Tuning a nanobody against a VapC family toxin

The starting design is a 124-residue nanobody modeled against a VapC family toxin from a type II toxin-antitoxin system of Actinomycetota.

Target sequence: MLVIDASATTALCLAEDGFDLVSDTLVAPMLLRSEVLSALQGMQWRREIDPRLADIGVDRLLAAPVRLVRRLEVWRRARDVAQSLGWAKTYDAEYVALAQLHAVPLLTIDDRMRRRVESLIQVRTPSDLPR

Starting nanobody: QVQLVESGGGLVQAGDSLTLSCAASGRLDSNYAMGWFRQHPGKEREFVASIGVFFGSTYYADSVKGRFTISRDDVKNMVYLQMNSLKPEDTAVYYCAAGVAISSDSSSESVRYWGQGTQVTVSS

Backbone model:
């Protein structure tokens, strides 16, 4: 089981093989869908991906095999995580909180996220995953 | 700013092998997909090969499958295209490419960074 963040989810939505690249059970906070949808729209707006690839990415997001978790404990812990890390916002802290509550690693491709949270949780990157 | 610089192009004979190299300079996100496109005279750039973020998955255009091999050295920030059994039809300008996603379904519009290109000419 891995917690997956928006960075890794977006990358998998755009990968040719999609979520078949990851065999682990994937979990995330409810906000994941909104973050990934916004990321795909922003990429298209900035012309980092063409409209057809963006449409494919959205379709894959809507079908993504990610279990979305909604628990009060996640929000309470997310605020504690944000305070301990000096963060003004709690959005990224929800992923850290979920990883702590399940005692599982966070899967991310965001190096800044990895560096900021690796003292609190185990972090996986694509190069760390077995295949 | 990221710069991609290709090398290894040249004139070869049909049946020969050639290795193209692409050096990435500047701060390239290690999670970018990398690839190669080529442009025949008077045509649009076409996909040749890519190497993805997850597991280093590789993808090839049907016209080059079994003859070309893409590889990546993340320590050196290098991408290679080993081209074997070259044909006159492989004559083109070859471009190194980097982007959030590069796949066989991608158009050139999904590429964020382009190299300047290297000429490969295969004579019969």
């Amino acid at each position: 089981m891995l917690v997956i963040d928006a960075s890794a989810t977006t990358a998998l939505c755009l990968a040719e093989d999609g979520f078949d690249l990851v065999s682990d059970t994937l979990v995330a906070p409810m906000l994941l869908r909104s973050e990934v949808l916004s990321a795909l729209q922003g990429m298209q707006w900035r012309r980092e991906i063409d409209p057809r690839l963006a449409d494919i990415g959205v379709d894959r997001l809507l079908a993504a095999p990610v279990r979305l978790v909604r628990r009060l404990e996640v929000w309470r812990r997310a605020r504690d995580v944000a305070q301990s890390l000096g963060w003004a916002k709690t959005y990224d802290a929800e992923y850290v909180a979920l990883a702590q509550l399940h005692a599982v690693p966070l899967l991310t491709i965001d190096d800044r996220m990895r560096r900021r949270v690796e003292s609190l949780i185990q972090v996986r990157t694509p190069s760390d995953l077995p295949r | 700013q990221v710069q991609l610089v290709e090398s290894g192009g040249g004139l070869v004979q049909a049946g020969d092998s050639l290795t193209l190299s692409c050096a990435a300079s500047g701060r390239l996100d290690s999670n970018y997909a990398m690839g190669w496109f080529r442009q025949h005279p008077g045509k649009e750039r076409e996909f040749v090969a890519s190497i993805g973020v997850f597991f280093g998955s590789t993808y090839y255009a049907d016209s080059v499958k079994g003859r070309f091999t893409i590889s990546r050295d993340d320590v050196k920030n290098m991408v290679y295209l080993q081209m074997n059994s070259l044909k006159p039809e492989d004559t083109a300008v070859y471009y190194c490419a980097a982007g959030v996603a590069i796949s066989s379904d991608s158009s050139s519009e999904s590429v964020r960074y382009w190299g300047q290109g290297t000429q490969v000419t295969v004579s019969s």

Residues are numbered sequentially along each chain, without an antibody numbering scheme. Every structure and binding outcome here is a computed prediction, with nothing measured.

The nanobody initially meets the toxin through two loops. In CDR2, F54 rests against target I109 and P126, F55 against target L21, and Y59 against target E16 and D17. In CDR3, V100 and A101 touch target M43 and L14, respectively, while S103 lies against target E16 and S104 hydrogen-bonds to it. Farther along, the backbone of D105 hydrogen-bonds to target R52, and S107 bonds to target D50. Each variant is built on the best design so far and compared with it, and its mutations are kept only if it ranks higher.

1. F55T with Y59N ranks lower than the starting design. Small polar side chains replace the rings that lay against target L21, E16 and D17, and the variant cannot be placed reliably. Lost aromatic surface is a likely cause, though the two mutations cannot be judged separately.

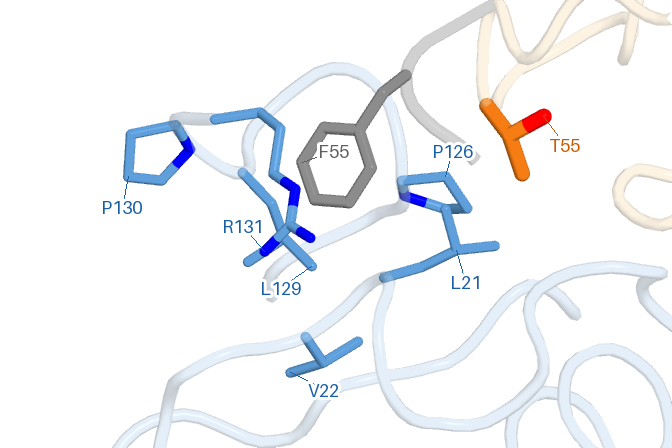
F55T overlaid on the earlier pose near target L21, V22 and P126, with the old side chain gray, the new one orange and target residues blue. In every panel, a dashed line is a polar contact in that particular model; only those that persist from model to model count as bonds in the text.

2. V53F leaves predicted binding essentially unchanged. The valine has no consistent contact with the toxin, and the position of the phenylalanine is uncertain. Nothing suggests that the extra hydrophobic bulk finds a useful partner, and V53 stays.

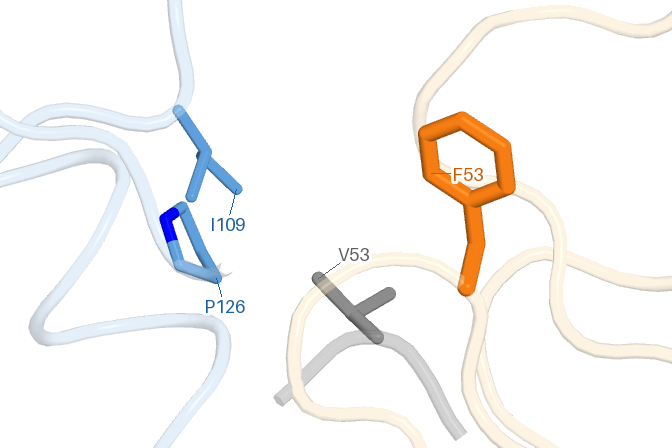
V53F with target I109 and P126.

3. N31K with D105T ranks about level with the starting design. Where N31 had no regular partner, K31 brings a positive charge near target R46. T105 only grazes target R52, to which D105 made a backbone hydrogen bond. Binder S30 gains a hydrogen bond to the backbone of target I109, which may offset those drawbacks.

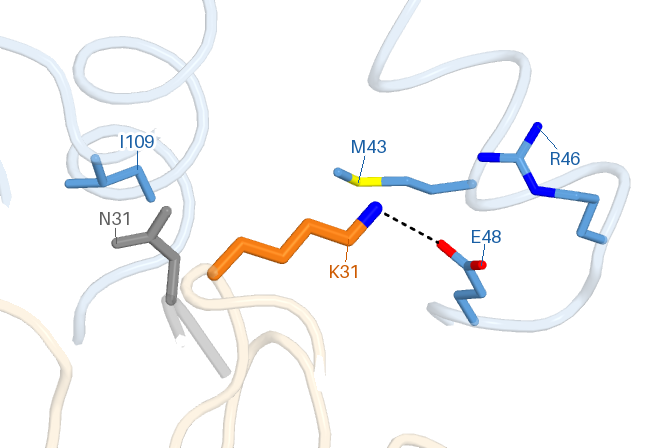
N31K near target M43, R46, E48 and I109, with the old binder overlaid on the new pose.

4. S30N makes no appreciable difference in silico. Neither serine nor asparagine keeps a contact with the toxin in this setting, so the longer polar side chain appears to add nothing. The starting design remains the best so far.

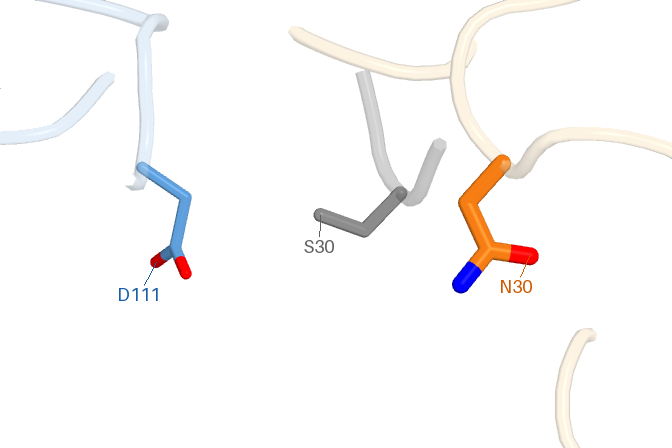
S30N with target D111.

5. S107D with R112A reduces predicted binding. S107 hydrogen-bonded to target D50, whereas binder R112 had no stable contact. An aspartate at 107 would set one negative charge beside another, making repulsion a reasonable guess, but the modeled complex is too uncertain to confirm it.

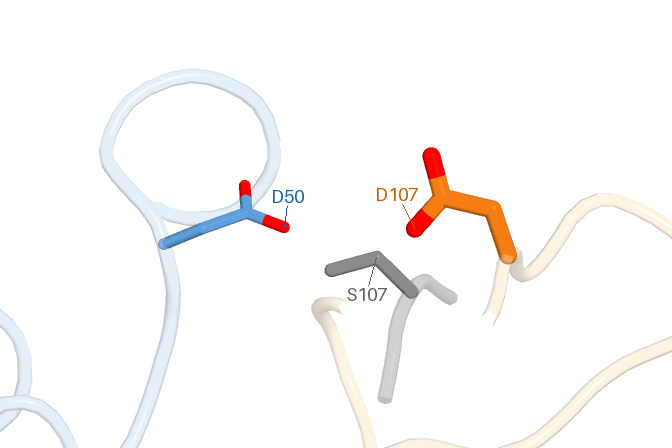
S107D with target D50.

6. S103D with D105T underperforms in silico. The original residues contacted target E16 and R52, and no dependable arrangement emerges for their replacements. Since D105T was tolerated in variant 3, suspicion falls on S103D, which would put an acid next to the acidic target E16.

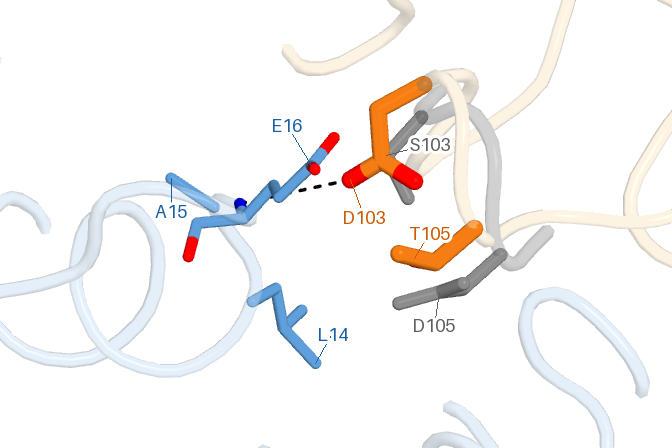
S103D and D105T with target L14, A15 and E16.

7. V100A with S110L ranks lower. Alanine trims the side chain that touched target M43, while leucine adds hydrophobic bulk where serine only brushed target E48, I49 and D50. Either could be costly, and without a trustworthy pose the cause stays open.

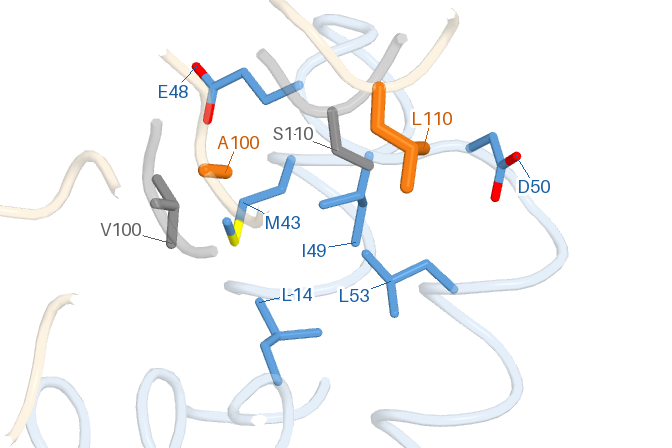
V100A and S110L with target M43, E48, I49 and D50.

8. G52Y with F54S outperforms the starting design in silico and becomes the best design so far. Glycine offered no steady contact, but Y52 reaches target A15. S54 still touches target I109, though it gives up target P126. The nanobody also shifts, bringing S30 against target I109, F55 against target A11 and V100 against target I49. The tyrosine plausibly fills unused space, although the smaller residue at 54 may also help the loops resettle.

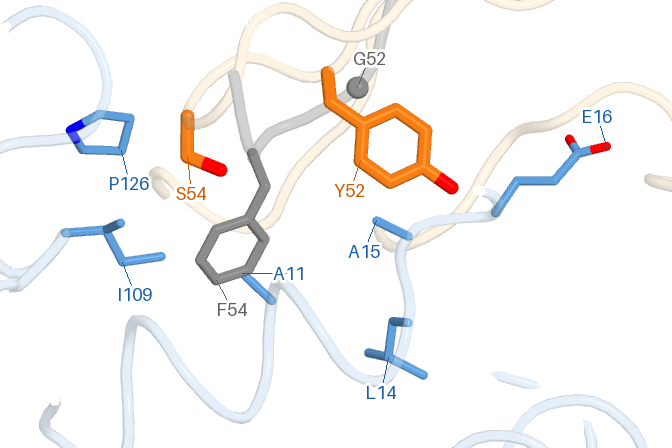
G52Y and F54S near target A15, I109 and P126, with the old binder overlaid on the new pose.

9. S103N with S110E ranks below variant 8. N103 keeps only a glancing contact with target E16, and position 110, previously unengaged, now holds a negative charge near target D50. Binder Y59 also loses a hydrogen bond to the backbone of target D17. New contacts from N31 to the backbone of target A11 and from A101 to target L14 apparently fail to compensate.

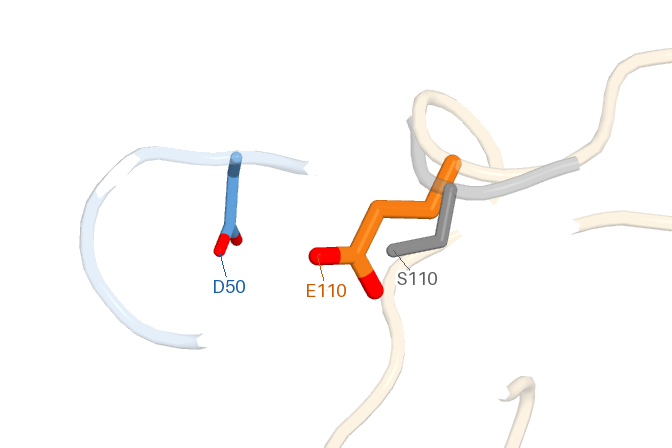
S110E with target D50.

10. F55K with G56E sharply reduces predicted binding. In the best design so far, F55 nestles among target A11, L12, L21, V22 and P126, while G56 just skims target R131. The variant finds no convincing pose. Burying a lysine's charge in that nonpolar patch would be expensive, though replacing the flexible glycine may contribute too.

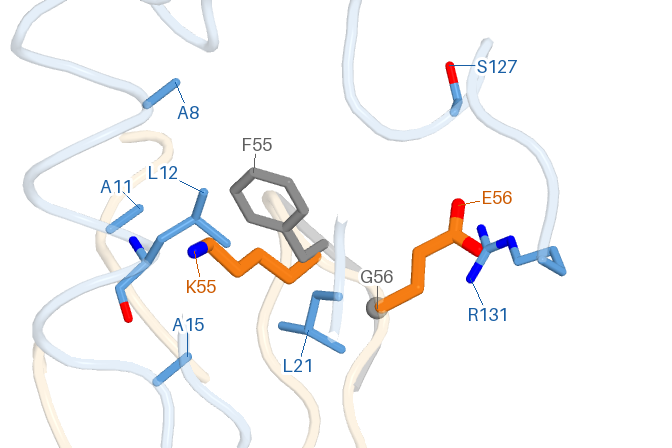
F55K and G56E overlaid on the earlier pose near target A11, L12, L21 and R131.

11. G56L with Y59F also ranks far lower, and its placement is unresolved. Y59 lay along target E16 and D17 and hydrogen-bonded to the latter's backbone. Phenylalanine keeps the ring but lacks the hydroxyl. Leucine, meanwhile, may crowd the loop near target R131. This variant and the previous one both replace G56, hinting that glycine matters, but neither tests it alone.

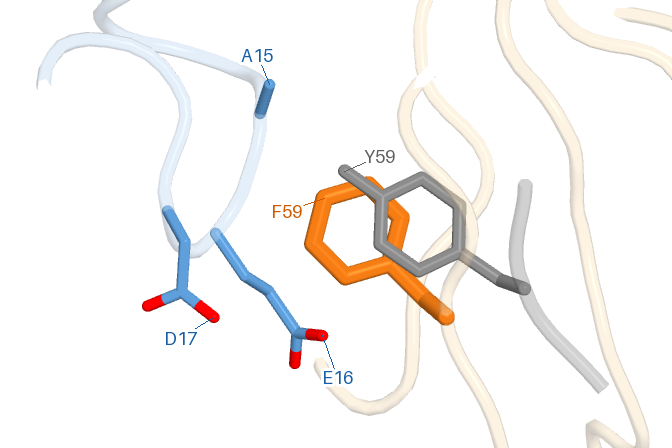
Y59F with target A15, E16 and D17.

12. With S103K, predicted binding is about unchanged, so the serine stays. S103 sits against target E16, which might seem a natural partner for lysine. In the model, however, K103 ends up near the positive target R60. A long side chain can reach beyond the nearest opposite charge.

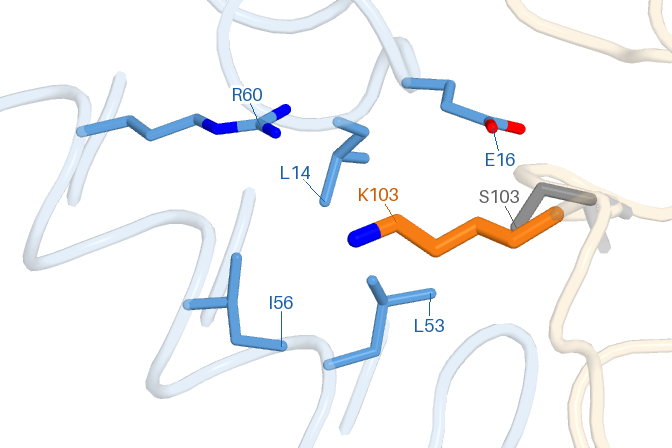
S103K with target L14, E16 and R60.

13. S30N with S54F improves predicted binding, and both mutations carry forward. S30 touched target I109 and hydrogen-bonded to its backbone, whereas N30 leans on target M43. The restored F54 meets target I109 as serine did, but with a more hydrophobic side chain. Binder Y32 now settles against target A11, L14 and M43, while F55 loses target A11. S30N alone was neutral in variant 4, so the gain may come from the ring, or from asparagine behaving differently with Y52 present.

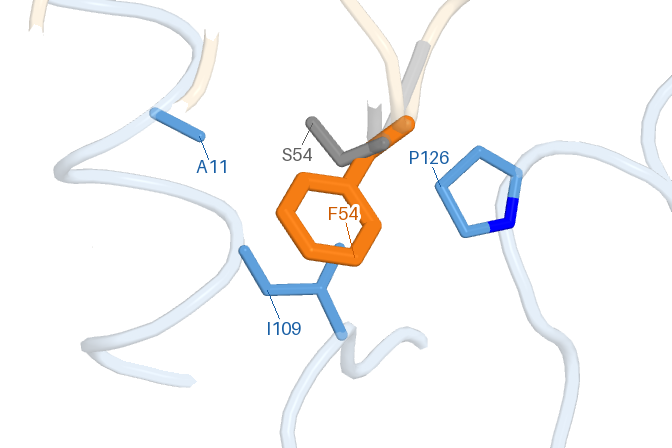
S54F with target A11, I109 and P126.

14. V100Y with R112Y underperforms variant 13 in silico. Y100 keeps valine's contacts with target E48 and I49 and adds target M43, and Y112 touches target E48 as arginine did. Binder N31 gains target I109, but Y32 loses target A11, L14 and M43. The bulky Y100 may displace Y32, and removing a positive charge beside target E48 could also hurt.

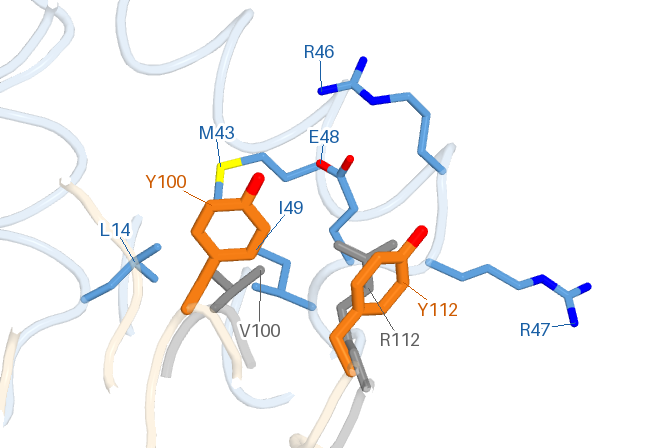
V100Y and R112Y with target L14, M43, E48 and I49.

15. T58K with S110N ranks higher and becomes the best design so far. Position 58 has no lasting target contact before or after. N110, unlike the unengaged serine, hydrogen-bonds to the backbone of target D50. Binder N30 also gains packing and a hydrogen bond at target I109, plus a bond to target D111, while Y32 loses target A11, L14 and M43. A neutral amide beside target D50 is the most direct explanation, though a contribution from K58 cannot be excluded.

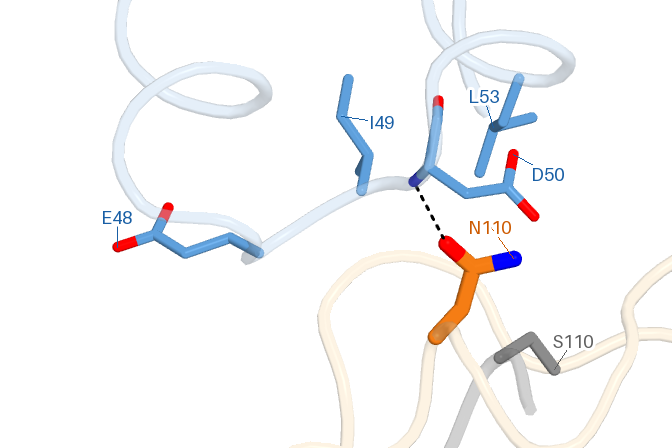
S110N with target E48, I49, D50 and L53.

16. Y52F with V100P ranks far below variant 15. Without its hydroxyl, the ring at 52 no longer holds against target A15 or any other target residue. P100 touches target M43 and E48 in place of valine's partner, target I49. The hydroxyl may help seat the ring, and proline may distort CDR3 by restricting its backbone, but their shares of the loss are unknown.

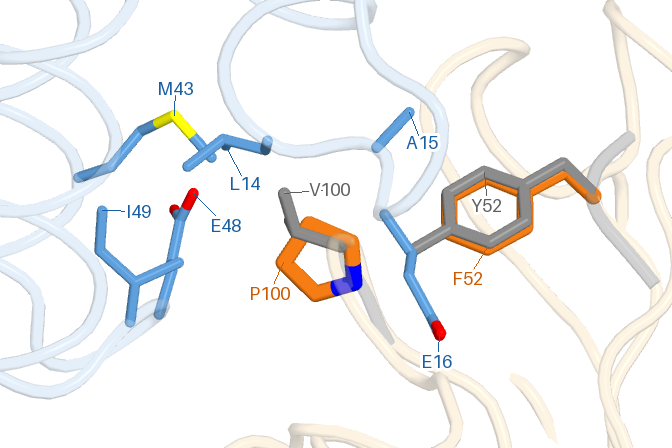
Y52F and V100P with target A15, M43, E48 and I49.

17. S106G improves predicted binding and is kept. Neither residue makes a steady contact with the toxin, yet the pose shifts. Binder Y32 regains target A11 and L14, and N30 trades target I109 and D111 for target M43. The effect appears indirect, perhaps because glycine lets CDR3 bend in a way serine disfavors.

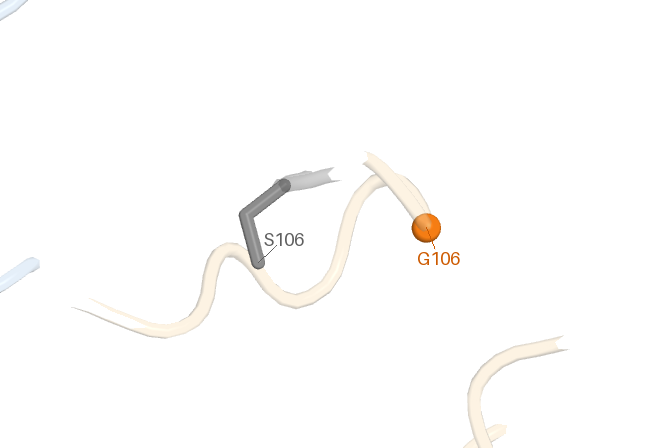
S106G with the old binder overlaid on the new pose and no target residue close enough to draw.

Variant 17 is the best design overall, ranking far higher than the start and with a confidently predicted interface. It carries S30N, G52Y, T58K, S106G and S110N, with position 54 back to its original phenylalanine.

Final nanobody: QVQLVESGGGLVQAGDSLTLSCAASGRLDNNYAMGWFRQHPGKEREFVASIYVFFGSKYYADSVKGRFTISRDDVKNMVYLQMNSLKPEDTAVYYCAAGVAISSDGSSENVRYWGQGTQVTVSS

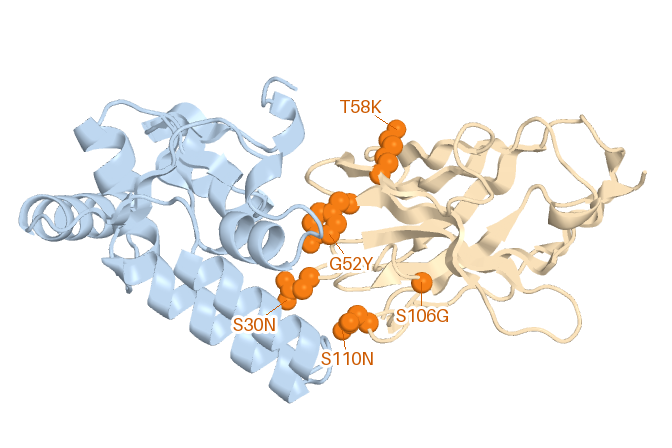
The final complex, with the target pale blue, the binder pale orange and side chains that differ from the start shown as orange spheres.

Against this toxin, the predictions favor aromatic side chains over its hydrophobic patches. Binder F55 covers target L12, L21, V22 and P126, F54 meets target I109, and Y32 spans target T10, A11, L14, M43 and I109. Tyrosine suits sites where a ring can also hydrogen-bond: Y52 lies on target A15 and bonds to the backbone of target A11, while Y59 lies along target E16 and D17 and bonds to the latter. At binder position 100, a compact valine fits against target L14, E48 and I49.

Around the target's acids, the models favor neutral hydrogen-bonding residues, with S104 at target E16 and N110 at the backbone of target D50. They also favor glycine at binder position 106, even though it makes no direct contact.

The predictions argue against adding acids at binder positions 103, 107 or 110, making 55 polar, replacing G56, removing the hydroxyl from Y52 or Y59, or exchanging V100 for alanine, tyrosine or proline. Each of those warnings comes from paired mutations, so the cost of any one change remains an inference.